Biochemist: The target is the putative HTH-type transcriptional regulator YybR from Actinomycetes: MTEGAQLTQAGNRASYEVFHTDCPARDVVDHVTSRWGVWVLIALRSDDLRFYELRESIKGISEKMLAQTLRALVQDGLVWRQVEPTTPPQVTYGLTEFGQDVGEPLTDLFDRITKRLPPRPTR

The starting minibinder is: MKSAYEQLYEFAEKNFPKELEEIKNKSPEEREELGEDFIDDLELLLEEGNVKVAKGFFYEIPPSFILAALLAIKERQ

Predicted complex (target, then binder):
């Protein structure tokens, strides 16, 4: 357990292409890890949601920030948006297959954090 | 001879006058940004004359975005 282990650690530190500003994935990672992007993705893991349902799920988000966040995630191919032109129309957001793949480790990340923290005082 | 656009605008004036005035006071660029995600859907409904469904958007999506989209549609013309 000598040179190979050290090389593996050094290779891991140097292997992340997202450290380069011209990395194709950089914008997507920035959106996924953005202040509100992570919460949108986690909220949509459980169900397809309408705009107001997302806003209620994500405490503190403004309508403008939610719309901007959804736009970026839709453009990234992580979130789909569907309008059913019924009366009244239904606008629904959900995770694409790619969005599910990204959302899974995000949920695990927050589960790992929650496991190590005491419950918050909420009353 | 009111167009679908004029019918929807009159609906907005009647039912969301405070929101409409707020959106009118924003810059064209801000209205485009706020309404960008709904412009294409709303424009299609108006082109089809489907004013009833278009009115429903005000109750599914916050009115500010729909009003911004409505005004942006006029500005793009």
């Amino acid at each position: 357990m000598t040179e190979g282990a050290q090389l593996t650690q050094a290779g891991n530190r140097a292997s992340y292409e997202v450290f380069h500003t011209d990395c194709p994935a950089r914008d997507v990672v920035d959106h996924v890890t953005s202040r509100w992007g992570v919460w949108v993705l986690i909220a949509l893991r459980s169900d397809d949601l309408r705009f107001y349902e997302l806003r209620e799920s994500i405490k503190g988000i403004s309508e403008k920030m939610l719309a901007q966040t959804l736009r970026a995630l839709v453009q990234d191919g992580l979130v789909w948006r569907q309008v059913e032109p019924t009366t009244p129309p239904q606008v629904t957001y959900g995770l694409t297959e790619f969005g599910q793949d990204v959302g899974e480790p995000l949920t695990d990340l927050f589960d790992r954090i929650t496991k190590r923290l005491p419950p918050r005082p909420t009353r | 001879m009111k167009s679908a656009y004029e019918q929807l605008y009159e609906f907005a004036e009647k039912n969301f006058p405070k929101e409409l005035e707020e959106i009118k006071n924003k810059s064209p660029e801000e209205r485009e940004e706020l309404g960008e995600d709904f412009i294409d859907d709303l424009e299609l409904l108006l082109e089809e004359g489907n004013v009833k469904v278009a009115k429903g958007f005000f109750y599914e999506i916050p009115p500010s975005f729909i009003l911004a989209a409505l005004l942006a549609i006029k500005e793009r013309q």

All structures and binding effects here are computed, not measured.

True or false: with Asp41Lys and Glu60Trp, the binder no longer binds as well as the starting design.

Structural biologist: True, predicted binding is far weaker. The binder's Asp41, in helix 4, and Glu60, in helix 5, form salt bridges with target Arg81 and Arg50, respectively. Losing both acids probably hurts, but the variant cannot be placed reliably, and neither replacement can be blamed alone.

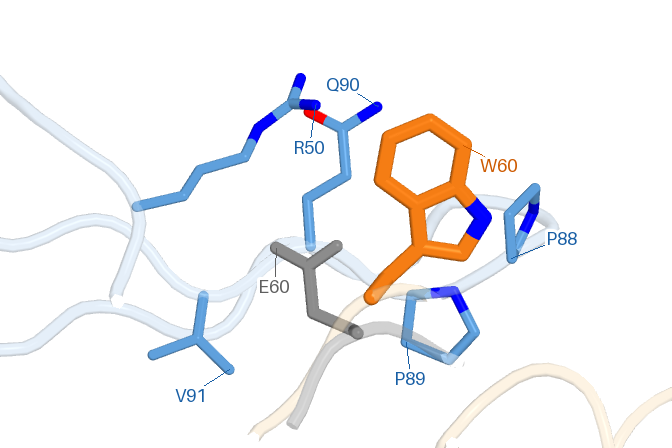
Glu60Trp near target Arg50, Pro89 and Val91, with the old side chain gray, the new one orange and target residues blue. Only one of the repeated predictions is pictured each time, with dashes for its possible hydrogen bonds; the text goes by what most predictions agree on, which may be fewer bonds.

Biochemist: I'm deciding whether to order Val53Ser. Does it bind better or worse than the starting design?

Structural biologist: Worse; predicted binding drops. Val53, in binder helix 5, rests against target Pro85 and Pro89. Small, polar serine probably suits those nonpolar rings poorly, though its own contacts are uncertain.

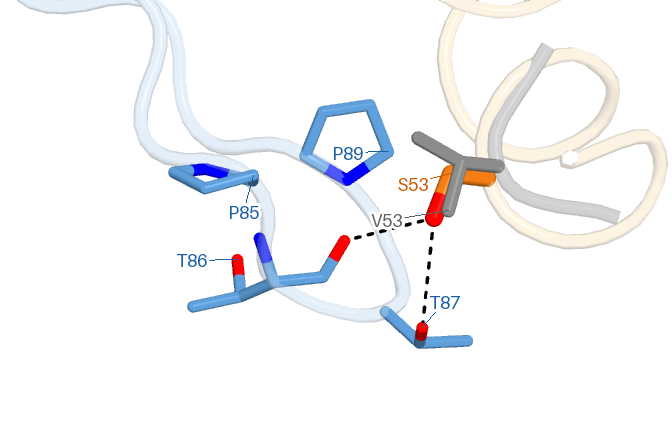
Val53Ser near target Pro85 and Pro89.

Biochemist: Is it true, as my colleague thinks, that Leu45Phe binds more poorly?

Structural biologist: No, it is predicted to bind more strongly. Leu45, in binder helix 4, makes no lasting contact, whereas phenylalanine reaches target Pro85 and Pro89. Aromatic rings pair well with proline, which may explain the gain. This becomes the current lead.

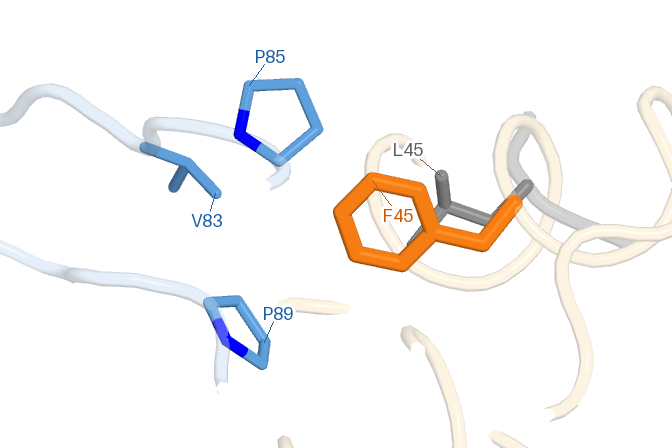
Leu45Phe near target Val83, Pro85 and Pro89.

Biochemist: True or false: adding Glu33Arg weakens binding relative to the current lead.

Structural biologist: True, it is expected to bind less well. This helix 3 position keeps its backbone hydrogen bond to target Arg71, and binder Glu36 gains a hydrogen bond to target Gln75. However, binder Asp37 loses its Arg71 salt bridge, and binder Phe65 leaves target Glu63. Laying another positive charge against Arg71 may unsettle the area.

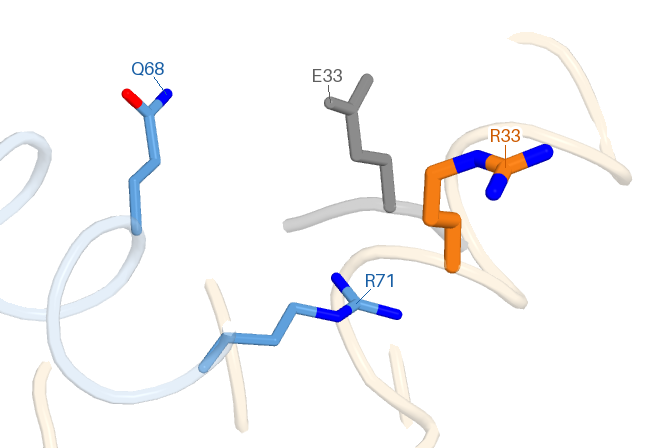
Glu33Arg near target Gln68 and Arg71.

Biochemist: I might order Glu36Gln together with Phe38Trp. Better or worse?

Structural biologist: Better; modelled binding improves. Gln36, in binder helix 3, still touches target Arg71, while a salt bridge from binder Glu33 replaces that from Glu36. In the following loop, the larger Trp38 keeps phenylalanine's contact with target Arg81 and adds Val91. Either replacement could be responsible, and both join the current lead.

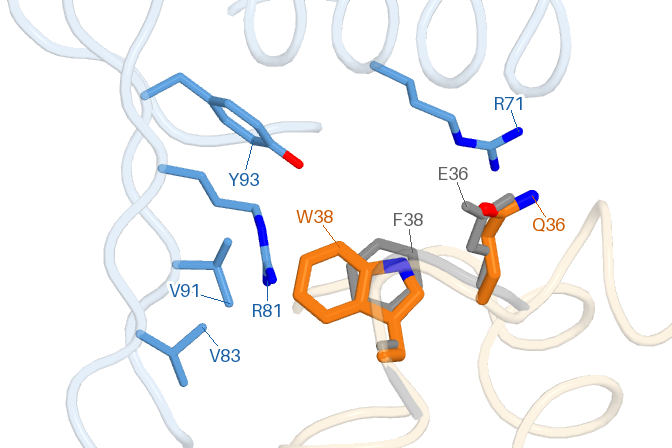
Phe38Trp and Glu36Gln near target Arg71, Arg81 and Val91.

Biochemist: My colleague thinks Glu60Gly binds more poorly than that lead. Your opinion?

Structural biologist: The prediction agrees, by a wide margin. Glu60 pairs with target Arg50, lies against Gln90 and Val91, and hydrogen-bonds to the Val91 backbone. Glycine, lacking a side chain, only grazes target Phe51 and Tyr52, and binder Asp41 loses touch with target Val83.

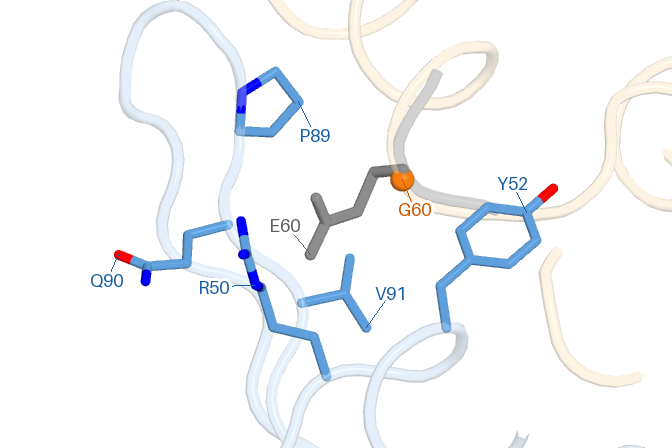
Glu60Gly near target Arg50, Gln90 and Val91.

Biochemist: True or false: with Glu60Tyr, the binder no longer binds as well.

Structural biologist: True, computed binding is far weaker. No dependable bound arrangement emerges, but a bulky, neutral ring presumably cannot reproduce glutamate's pairing with target Arg50.

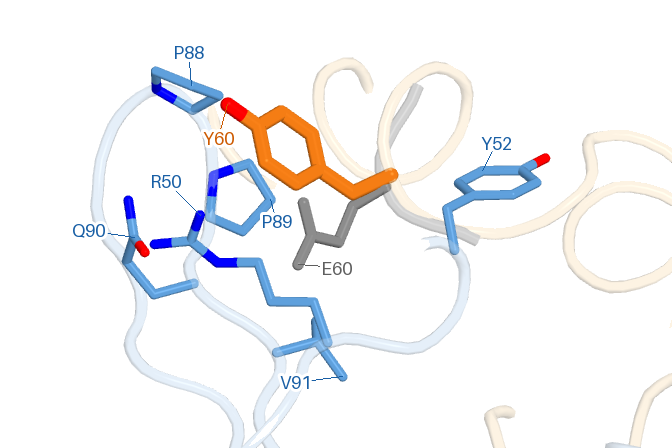
Glu60Tyr near target Arg50, Tyr52 and Val91.

Biochemist: If I order Glu60Asn, should I expect better or worse binding?

Structural biologist: Far worse, by prediction. Asparagine hydrogen-bonds to the backbone of target Pro89 but gives up Arg50, Gln90 and Val91. Polarity alone seems insufficient without glutamate's charge and reach.

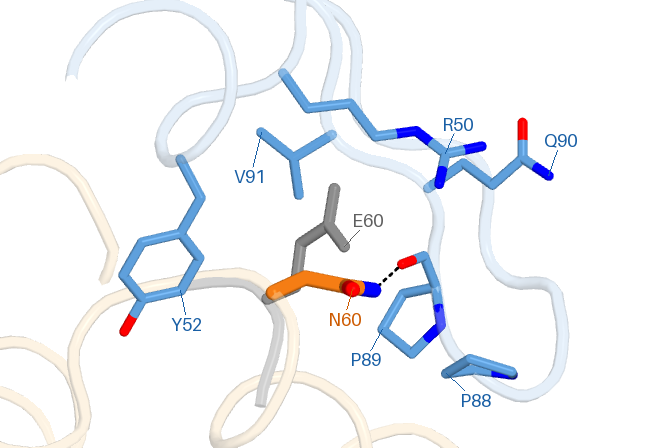
Glu60Asn near target Arg50, Pro89 and Val91.

Biochemist: Does Lys52Glu with Val53Ala bind more poorly, as my colleague suspects?

Structural biologist: Yes, predicted binding falls. In binder helix 5, Lys52 leans on target Thr87 and Val53 on the nearby prolines. Their replacements only skim that loop, although binder Phe45 recovers contact with target Pro89. Looser packing is a plausible cause, but the two effects cannot be separated.

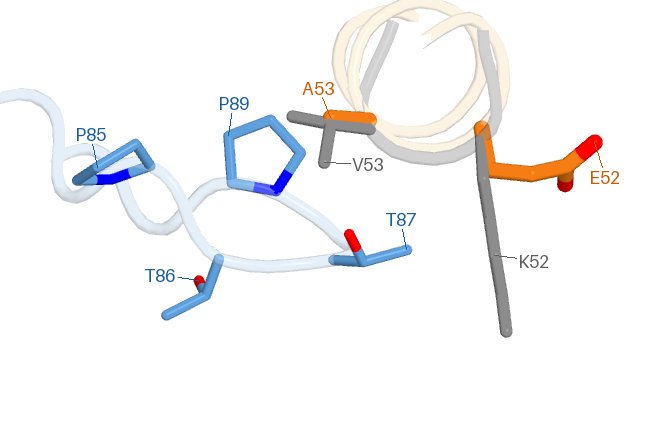
Val53Ala and Lys52Glu near target Pro85, Thr87 and Pro89.

Biochemist: True or false: Val53Trp binds less well than the current lead.

Structural biologist: True, and the predicted loss is large. Tryptophan keeps both prolines and adds target Val83 and Thr86, hydrogen-bonding to the latter's backbone, yet binder Phe45 loses target Pro85. The added contacts don't explain the drop; the big ring may crowd out its neighbor.

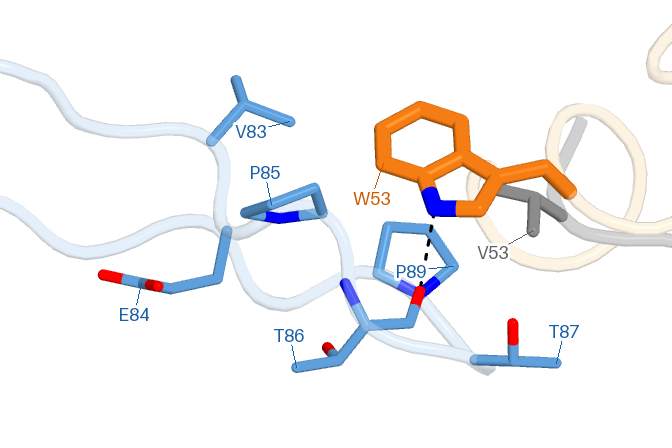
Val53Trp near target Val83, Pro85, Thr86 and Pro89.

Biochemist: I'm considering ordering Asp41Ile. Does it bind better or worse?

Structural biologist: Better; computed binding improves. Isoleucine gives up aspartate's salt bridge with target Arg81 and keeps the contact with Val83. A nonpolar side chain probably suits that valine better and costs less to strip of water. The current lead takes this replacement.

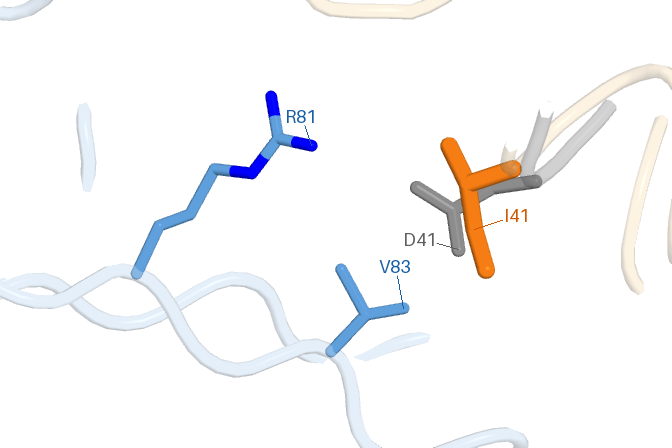
Asp41Ile near target Arg81 and Val83.

Biochemist: My colleague expects Asp37Gln to bind more poorly than that lead. Is that so?

Structural biologist: Yes, far more poorly in the model. In the binder loop after helix 3, glutamine still touches target Arg71 and keeps the backbone hydrogen bond to Arg81. But the Arg71 salt bridges from binder Asp37 and Glu33 both vanish, and binder Ile61 loses target Phe51. The negative charge appears important.

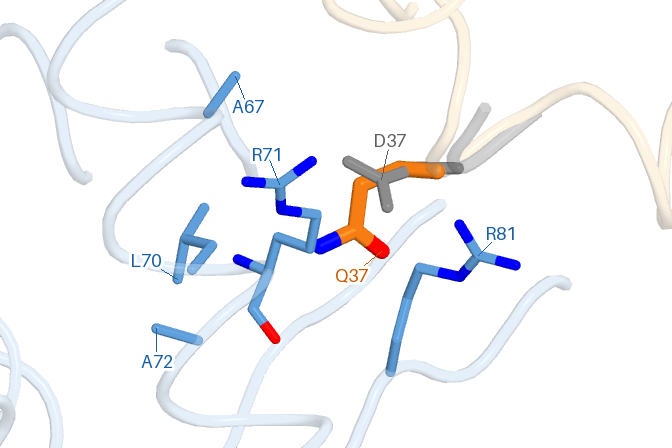
Asp37Gln near target Arg71 and Arg81.

Biochemist: True or false: with Asp37Glu, binding falls below the current lead's.

Structural biologist: True, it is predicted to bind less well. Glutamate preserves aspartate's contacts, salt bridge included, but Phe65 in binder helix 6 loses target Phe51 and Glu63. The longer side chain may shift how the binder sits.

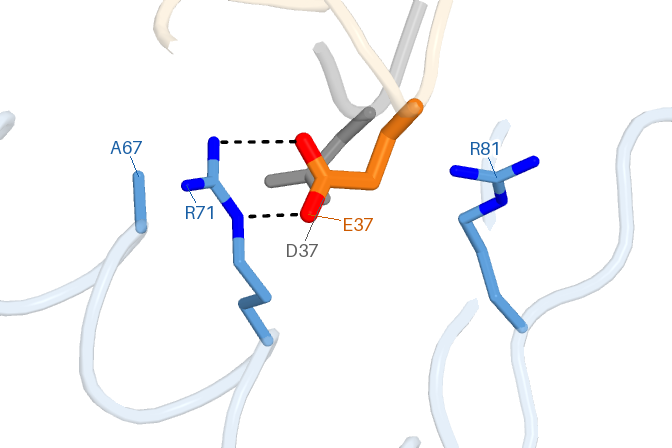
Asp37Glu near target Ala67, Arg71 and Arg81.

Biochemist: Before I order Val53Gln, is it better or worse?

Structural biologist: Worse; expected binding drops. Glutamine trades valine's packing against target Pro85 and Pro89 for a hydrogen bond to the Pro85 backbone. Together with the other variants here, that suggests a need for a snug, nonpolar fit.

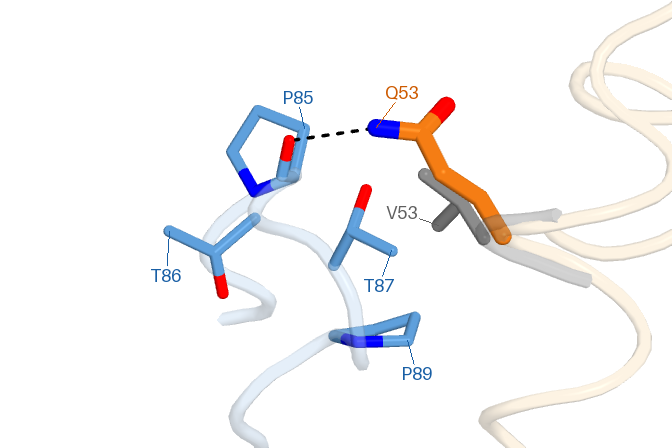
Val53Gln near target Pro85 and Pro89.

Biochemist: Is Pro62Leu a poorer binder, as my colleague believes?

Structural biologist: Yes, predicted binding is much weaker. Pro62, in the binder loop after helix 5, nestles against target Phe51, Tyr52 and Glu63; leucine retains only Glu63. Binder Phe65 also loses target Phe51 and Glu63, and binder Glu33 its salt bridge to target Arg71. Proline's rigidity may hold this region in shape.

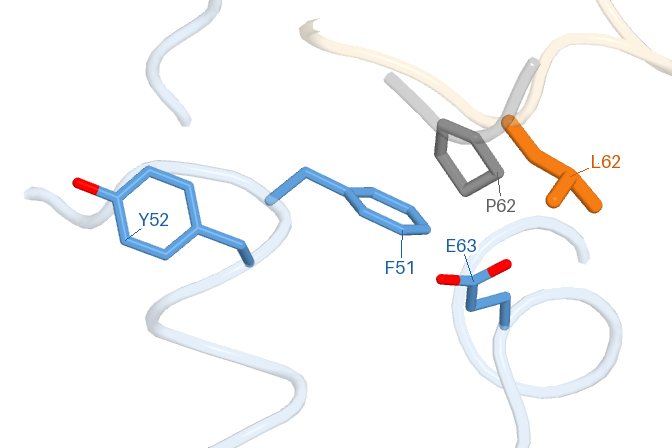
Pro62Leu near target Phe51, Tyr52 and Glu63.

Biochemist: True or false: Asp37Ile no longer binds as well as the current lead.

Structural biologist: True, modelled binding falls steeply. The variant's placement is too uncertain to read contacts from, but isoleucine cannot form aspartate's salt bridge with target Arg71, a likely reason.

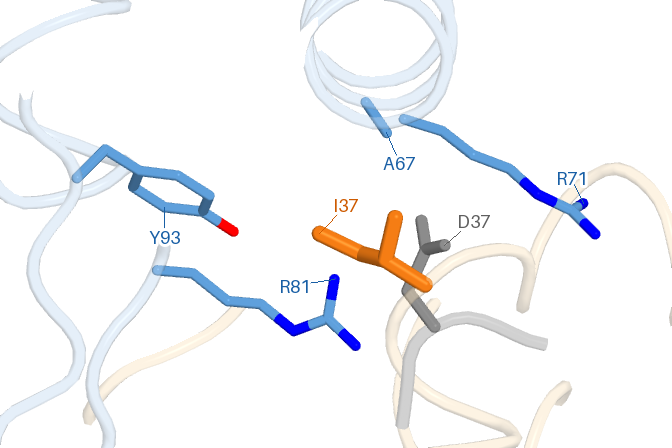
Asp37Ile near target Arg71 and Arg81.

Biochemist: I'm weighing an order for Gln36Tyr. Better or worse?

Structural biologist: Neither, predicted binding is about the same. Both side chains lie against target Arg71, and the ring finds no new partner. The current lead keeps Gln36.

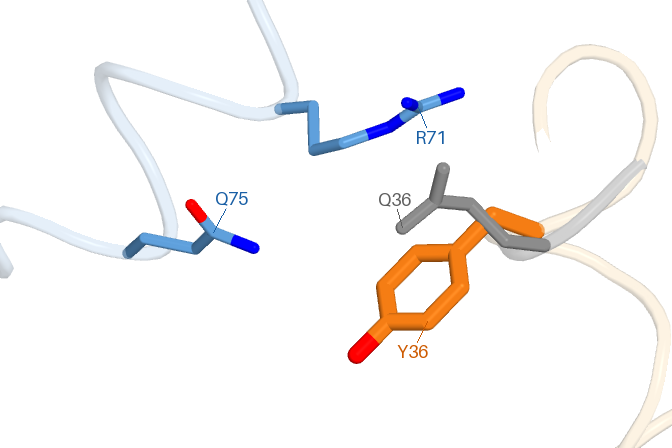
Gln36Tyr near target Arg71 and Gln75.

Biochemist: Which design comes out best overall?

Structural biologist: The one carrying Glu36Gln, Phe38Trp, Asp41Ile and Leu45Phe. It is predicted to bind far better than the start, with a confidently modelled interface. Its sequence is: MKSAYEQLYEFAEKNFPKELEEIKNKSPEEREELGQDWIDILELFLEEGNVKVAKGFFYEIPPSFILAALLAIKERQ

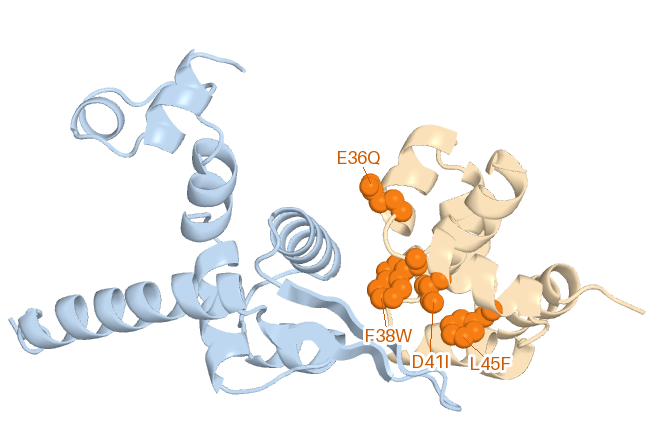
The final complex, with the target pale blue, the binder pale orange and side chains that differ from the start as orange spheres.

Biochemist: So what does this target want from a binder?

Structural biologist: The predictions favor acidic anchors: binder Asp37 for target Arg71, and binder Glu60 for target Arg50 and the Val91 backbone. Every neutral replacement tried at either position fares far worse, and even glutamate falls short at 37.

They also favor well-fitted nonpolar packing. Binder Ile41, Phe45 and Val53 cover the target's Val83, Pro85 and Pro89, while binder Pro62 meets target Phe51 and Tyr52. Binder Trp38 with Gln36 is favored as a pair, and position 36 also accepts tyrosine. The binder's Phe57, Ile61 and Phe65 add hydrophobic contacts, though no variant tests them.

The predictions argue against arginine at binder position 33, against giving up the proline at 62, and against smaller, polar or much bulkier side chains at 53, even those that add contacts.